User: The target is a SLAP domain-containing protein from Heyndrickxia.

Target sequence: MQNLQFERAWDKTISEKDRERINNVFLKTNSSTNRGIQFTPLWQAVNHKSELLVTTLIQNFSEQTLIFNNRKLLYFKNNKLIAEHIFSIPNLLVERNTSIPWTFIFPVNSVLQQADLLNGYIEMDEKNN

Starting binder: MLSKKVKKKIRKASEKDPEALSFFAIVQEILKEEYEPEEAQKIFDKIRKNYSSEELLEELAKD

The two are predicted to dock like this:
């Protein structure tokens, strides 16, 4: 059985609309047939620094804790690579059978095109980088 | 609706890199820097009640 968790600052500050949206996504995707690590899209935006902000529900359907230590994440739209970046987030631990929302920031120099950036998805690069 | 004064102050939130914090947590931190505690909380509560993250980012991108 999956658990939906919010990091403390998220839990204290998240808007009512965002909480409802995340809960609905969790309920729709909380399936015993899912495997491994999934990054289920929530929303995306571009900030004033032209960085791509990808908010995703990190879903760990495995029995092992997921950590982000030099973890390369890829952002795709329609199977086209749009951005990639290496993330080290020592305070983010995704325990077994746990879903947690998180925003990944892709710096402007990691974004490979200037338009059509929204409605994509994250995948983890399994080549151990 | 957000006043132009408040939008100008919290626009900095989209310039920060919050490795451990949500976007709204950064907005809250900025409001705490710019306003007295009670006023900051009132402004933050209105934002949190009325906006999704997506809507707030769109609003801050406008002039």
């Amino acid at each position: 059985m999956q658990n939906l968790q919010f990091e403390r600052a998220w839990d204290k500050t998240i808007s009512e609309k965002d909480r409802e949206r995340i809960n609905n996504v969790f309920l729709k995707t909380n399936s015993s047939t899912n495997r491994g690590i999934q990054f289920t899209p929530l929303w995306q935006a571009v900030n004033h620094k032209s960085e791509l902000l990808v908010t995703t529900l990190i879903q760990n359907f495995s029995e092992q804790t997921l950590i982000f230590n030099n973890r390369k994440l890829l952002y795709f739209k329609n199977n086209k690579l749009i951005a990639e970046h290496i993330f080290s987030i020592p305070n983010l631990l995704v325990e077994r059978n746990t879903s947690i929302p998180w925003t990944f920031i892709f710096p402007v120099n990691s974004v490979l095109q200037q338009a059509d950036l929204l409605n994509g998805y994250i995948e983890m690069d399994e080549k151990n980088n | 609706m957000l006043s132009k004064k408040v939008k100008k102050k919290i626009r900095k939130a989209s310039e920060k890199d919050p490795e451990a914090l949500s976007f709204f947590a950064i907005v809250q931190e900025i409001l705490k820097e710019e306003y007295e505690p009670e006023e900051a909380q009132k402004i933050f509560d209105k934002i949190r009640k009325n906006y999704s993250s997506e809507e707030l980012l769109e609003e801050l991108a406008k002039d």

Every structure and binding outcome here is computed, not measured.

What does D17Y do to the binder's affinity for the target?

Expert: Nothing meaningful; predicted affinity holds steady. The binder's D17, in a loop, only grazes target I105, while tyrosine rests against target L53. The new hydrophobic contact brings no apparent benefit, so the starting design remains the incumbent, the best so far.

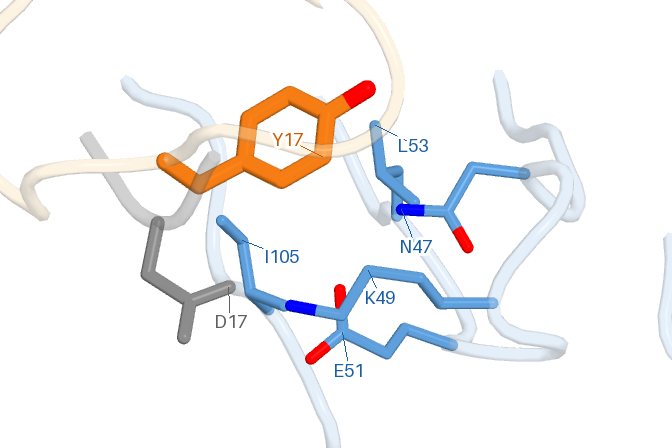
D17Y, with the old side chain in gray, the new one in orange and target residues N47, K49, E51, L53 and I105 in blue. The close-ups each come from a single predicted structure, whose polar contacts are dashed; the discussion ignores those that don't recur across predictions.

User: Imagine a design that differs from the incumbent only by A20S. How would its affinity compare?

Expert: Predicted affinity is comparable. In the same loop, alanine brushes target E7, N91 and W102, and serine brushes target T103. The added hydroxyl finds no steady hydrogen bond to the target. Binder E54 gains contact with target W43, but the incumbent stays.

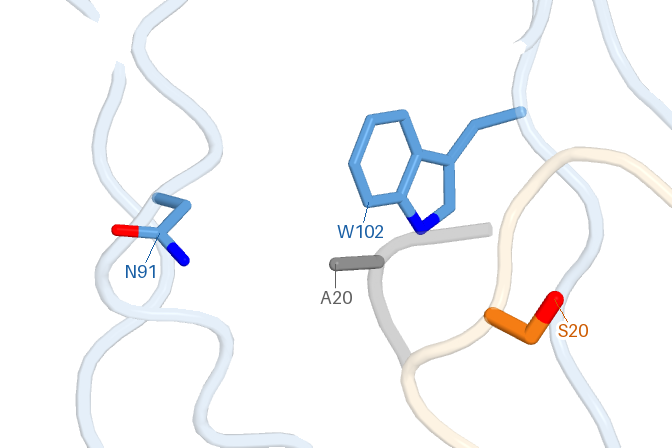
A20S beside target N91 and W102.

User: Give me a call on S52D: keep, cut, or indifferent?

Expert: Cut; predicted binding worsens. The binder's S52 sits just before helix 4, against target K17. Aspartate might seem a good partner for that lysine, but this design cannot be placed on the target with confidence. The larger side chain may not fit, and target D18 could repel its charge.

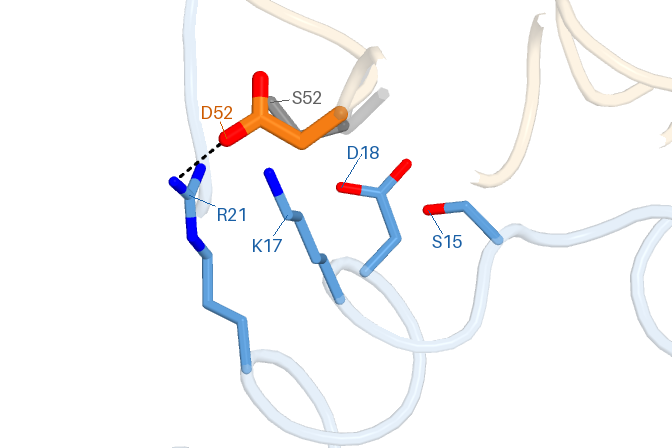
S52D with target S15, K17, D18 and R21.

User: Could Y51Q with A61P give the binder a tighter hold?

Expert: No, the modelled hold stays similar, and neither is adopted. Binder loop residue 51 hydrogen-bonds to target S15 through its backbone, which glutamine does as well as tyrosine. Position 61, in helix 4, has no lasting target contact either way. Binder E15 trades a backbone hydrogen bond to target K49 for contact with target N47.

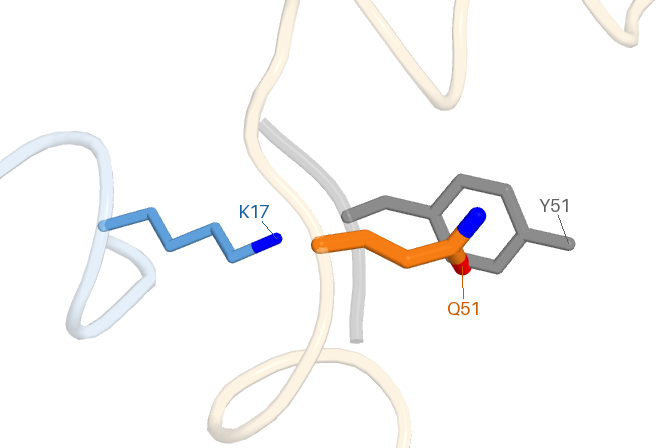
Y51Q near target K17.

User: What's the effect of E19L plus S53P on binding?

Expert: Negative, and strongly so in the prediction; the incumbent stays. Binder loop residue E19 only skims target S88, I89 and W102. Binder S53, in helix 4, touches target W43 and hydrogen-bonds to target D18 through both backbone and side chain. The new design has no reliable placement. Proline lacks both a backbone NH and a hydroxyl, making it a plausible culprit, though E19L may contribute.

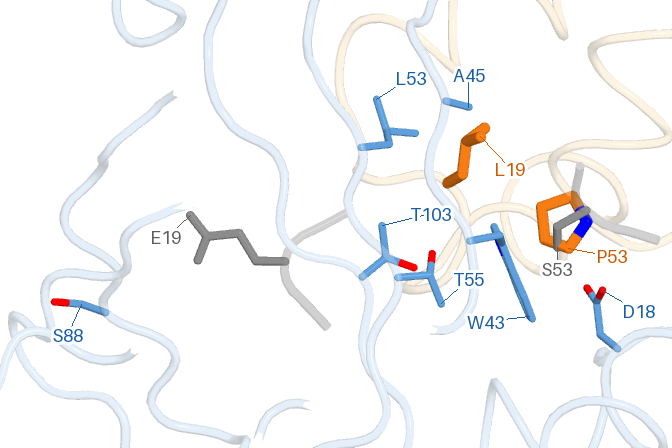
E19L and S53P laid onto the earlier design's pose, with target D18, W43, A45, L53, T55, S88 and T103.

User: Summarise the binding consequence of E55D, L60A and A61R together.

Expert: Greatly reduced predicted binding, so all are dropped. In the binder's helix 4, E55 forms a salt bridge with target K17, while L60 and A61 make no steady contact. How this design would sit is uncertain. Aspartate may be too short for the bridge, or losing leucine may loosen the binder's fold.

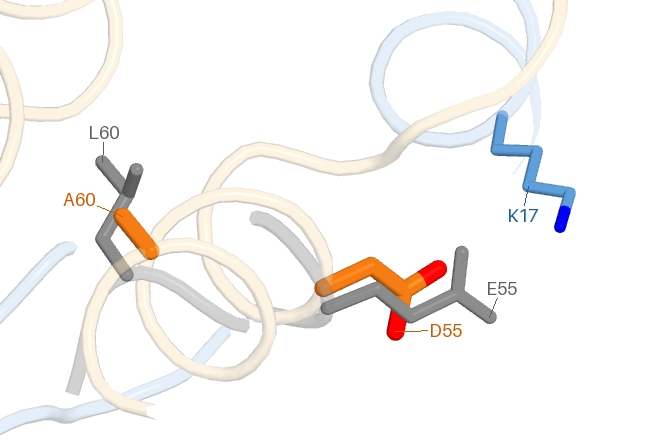
E55D and L60A laid onto the earlier design's pose, with target K17.

User: What does S52Y do to affinity?

Expert: It lowers predicted affinity sharply, and the incumbent stands. Serine's contact with target K17 gives way to no dependable binding arrangement. Since acidic and aromatic replacements both lose, this spot probably has room only for something small.

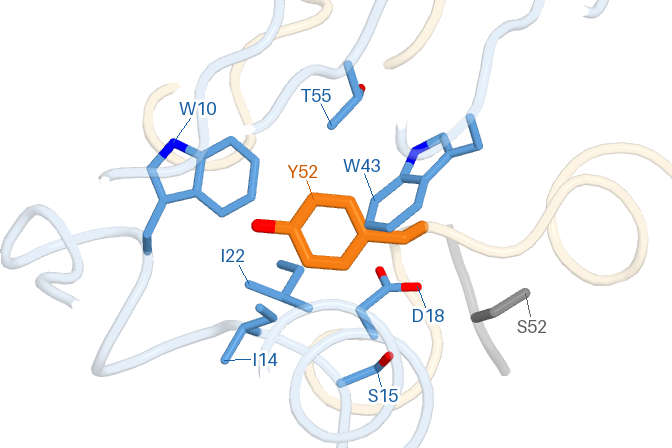
S52Y laid onto the earlier design's pose, with target W10, I14, S15, D18, I22, W43 and T55.

User: Imagine the incumbent with only S22P. How does its affinity compare?

Expert: Predicted affinity is higher, and this design becomes the incumbent. Just before binder helix 2, serine touches target W10 and hydrogen-bonds to target T13. Proline gives up that bond and nestles against target A9 and W10. Its nonpolar ring likely suits that surface, and its rigidity may steady the loop.

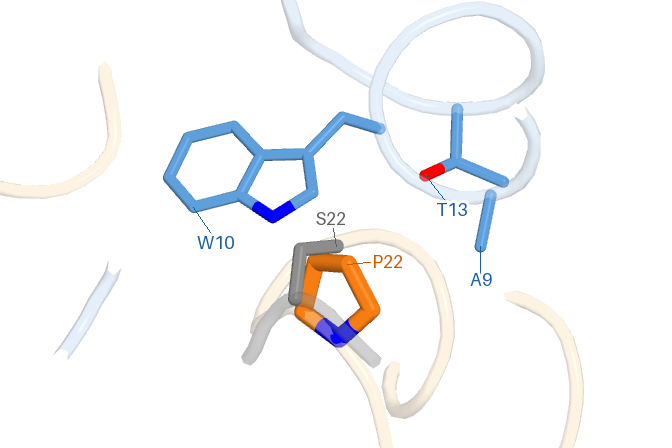
S22P with target A9, W10 and T13.

User: Keep, cut, or indifferent on F24I?

Expert: Cut; predicted binding is far worse. F24, in binder helix 2, lies against target T13 and S15. With isoleucine, no convincing pose emerges. A side chain that branches next to the backbone may be a poor stand-in for the flat ring.

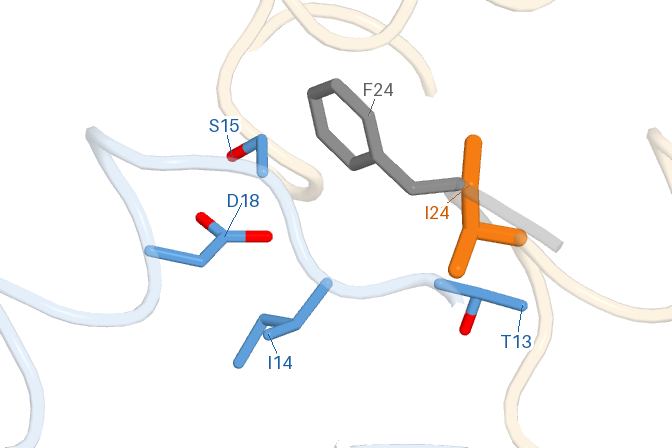
F24I with target T13, I14, S15 and D18.

User: Could F24Y with E54G tighten the hold?

Expert: No, the predicted hold is much looser, and both are discarded. Tyrosine adds a hydroxyl to the ring facing target T13 and S15. Glycine removes the salt bridge from binder E54 to target R21 and may destabilise helix 4. The resulting pose is unreliable, and either substitution could be responsible.

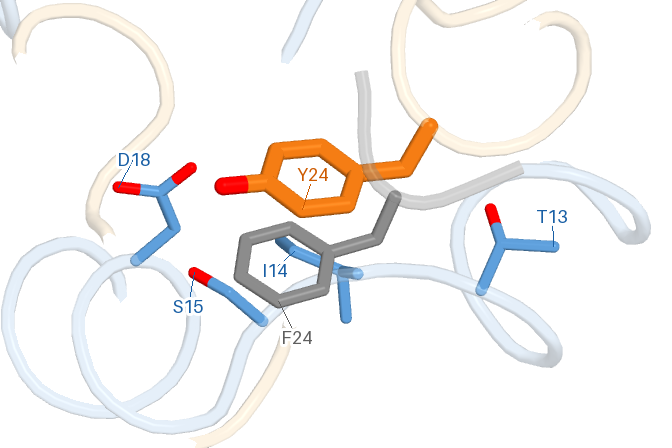
F24Y with target T13, I14, S15 and D18.

User: What's the effect of F24L?

Expert: Negative, by prediction, though less so than F24I. Leucine keeps the contacts with target T13 and S15 and adds I14, while binder L57 reaches target A45. Those contacts don't explain the loss; perhaps the aromatic ring simply fits better. The incumbent keeps F24.

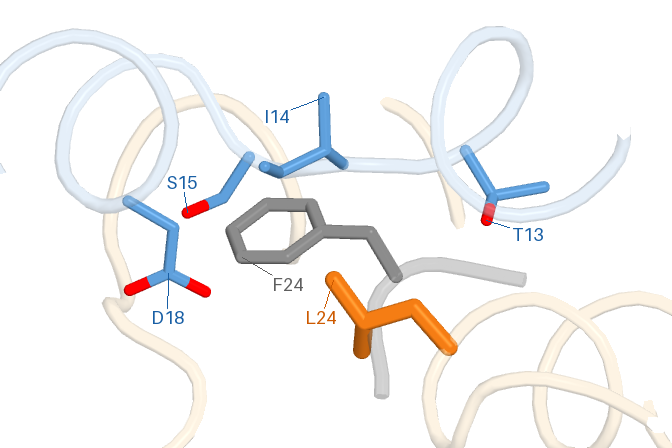
F24L with target T13, I14, S15 and D18.

User: Summarise the binding consequence of P18M with F24V.

Expert: Much reduced predicted binding, so neither carries forward. The design replaces the binder's loop proline against target I105 and the ring against target T13 and S15, and its placement becomes doubtful. Valine branches like isoleucine, so a loss fits the pattern at 24, but P18M's share is unknown.

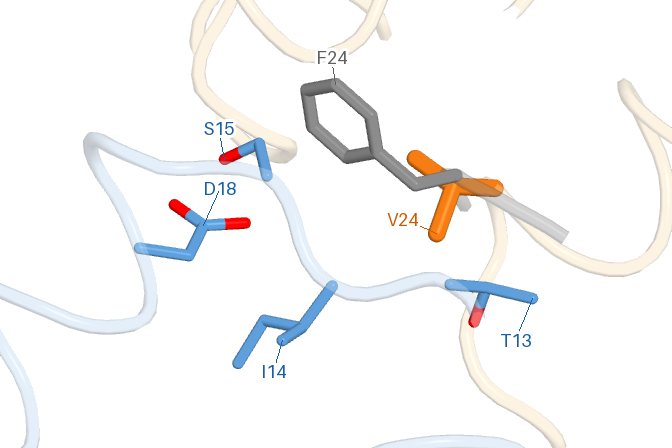
F24V with target T13, I14, S15 and D18.

User: What do R48E and E55Q together do to affinity?

Expert: They lower predicted affinity substantially, leaving the incumbent in place. R48, in binder helix 3, runs along target T13, I14 and S15 and shares a backbone hydrogen bond with target E16. No trustworthy pose survives. Glutamate may be repelled by E16, and glutamine at 55 cannot form the salt bridge to target K17; either could matter.

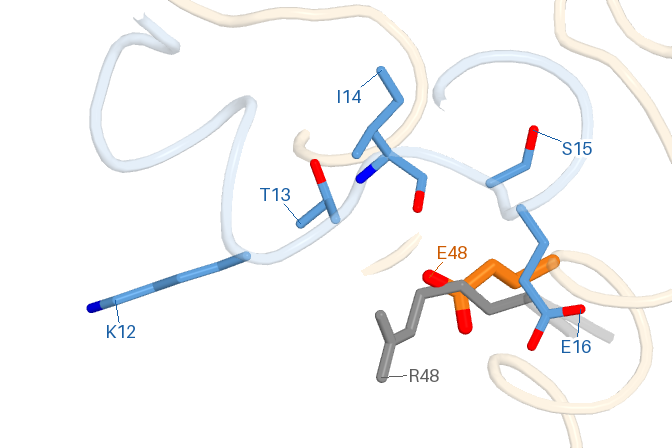
R48E with target K12, T13, I14, S15 and E16.

User: Imagine the incumbent with P18W and S52R. How does that compare?

Expert: Its predicted affinity is far lower, and it is set aside. Bulky side chains replace the binder's contacts with target I105 and K17, and the pose is left unresolved. Arginine could crowd position 52 and repel K17, although tryptophan might also disrupt the loop at 18.

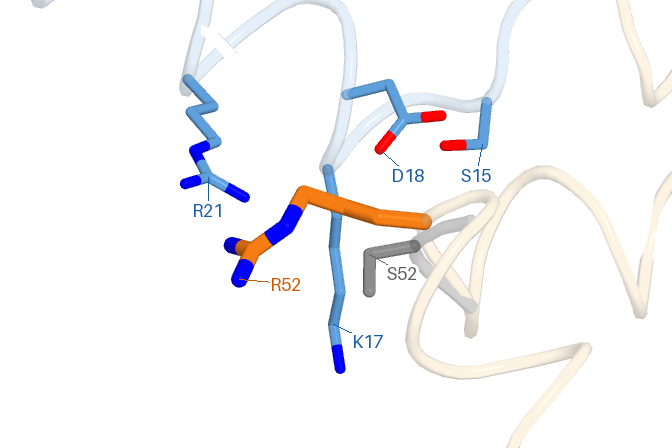
S52R laid onto the earlier design's pose, with target S15, K17, D18 and R21.

User: Give me a call on S14L, E15D and S53M together.

Expert: Keep; predicted binding improves, making this the incumbent. In binder helix 1, position 14 has no steady target contact before or after. E15 merely touches target H48, whereas the shorter D15 hydrogen-bonds to it and forms a salt bridge with target K49. Binder M53 loses serine's side-chain bond to target D18 but keeps the backbone one and leans on target W43, a good partner for methionine. Either set of contacts could underlie the gain.

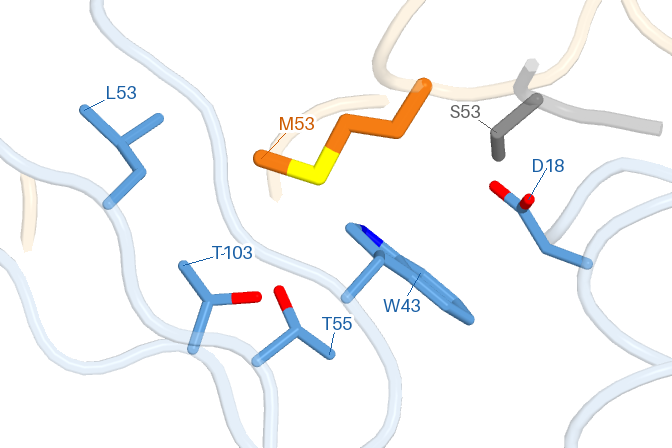
S53M with target D18, W43, L53, T55 and T103.

User: Could P22L give a tighter hold?

Expert: No, a looser hold is predicted, so proline stays. It lies against target A9 and W10, while leucine scarcely reaches A9. Binder A20 gains contacts with target W10 and T103, and binder L21 with W102, but binder E19 loses target F87 and binder F44 loses T13. With serine and leucine both trailing, proline's shape probably matters more than hydrophobicity alone.

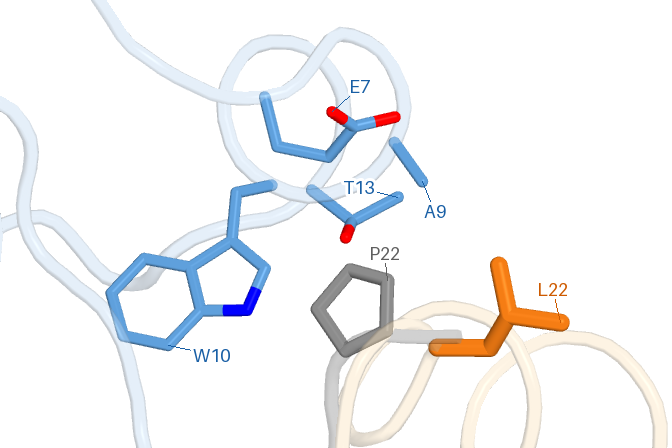
P22L with target E7, A9, W10 and T13.

User: What's the effect of A20G plus E54Q?

Expert: Positive, as predicted, and this design takes over as incumbent. Binder A20 has no steady contact, but glycine makes a backbone hydrogen bond to target W10, perhaps helped by its flexibility. Binder Q54 swaps the salt bridge to target R21 for a hydrogen bond, stays against target W43 and also bonds to the backbone of target Q44, as an amide can both donate and accept. Binder F24 gains target I14, while binder E19 loses F87 and binder P22 loses W10. Neither substitution can be credited alone.

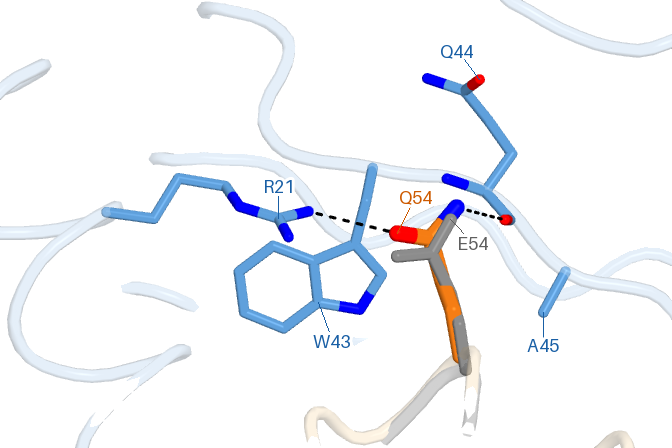
E54Q with target R21, W43, Q44 and A45.

User: Which design is best overall, and what does this target want?

Expert: The best carries S14L, E15D, A20G, S22P, S53M and E54Q. It is predicted to bind far better than the start, with a confidently modelled interface.

Final binder: MLSKKVKKKIRKALDKDPEGLPFFAIVQEILKEEYEPEEAQKIFDKIRKNYSMQELLEELAKD

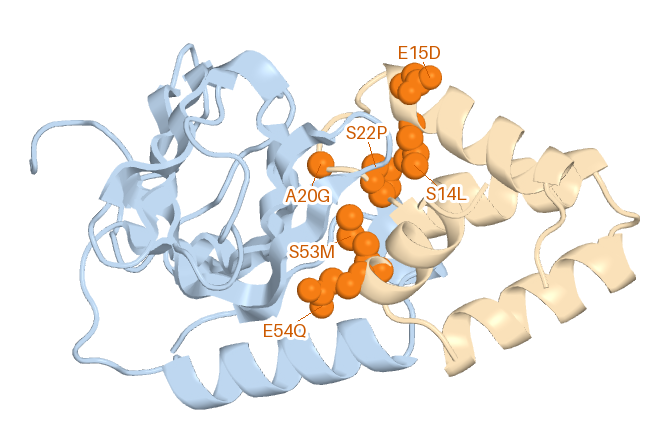
The final complex, with the target in pale blue, the binder in pale orange and side chains that differ from the start as orange spheres.

The predictions favor a binder that covers the target's stretch from A9 to R21. Binder F24, A25, F44 and R48 gather around target T13, and the backbone of binder residues 48, 50, 51 and 53 hydrogen-bonds to target S15 through D18. The clearest preferences, from single substitutions, are phenylalanine at binder position 24, proline at 22 and a small serine at 52.

Combined substitutions give softer support for aspartate at 15 facing target H48 and K49, glycine at 20 beside target W10, methionine at 53 against target W43, and glutamine at 54 reaching target R21 and Q44. They also favor retaining binder P18, R48 and the E55 salt bridge to target K17. Binder positions 17, 51 and 61 tolerate some change without benefit.

The predictions argue against aliphatic replacements at 24, larger or charged side chains at 52, leucine at 22 and, less certainly, proline at 53, where the backbone bonds to target D18.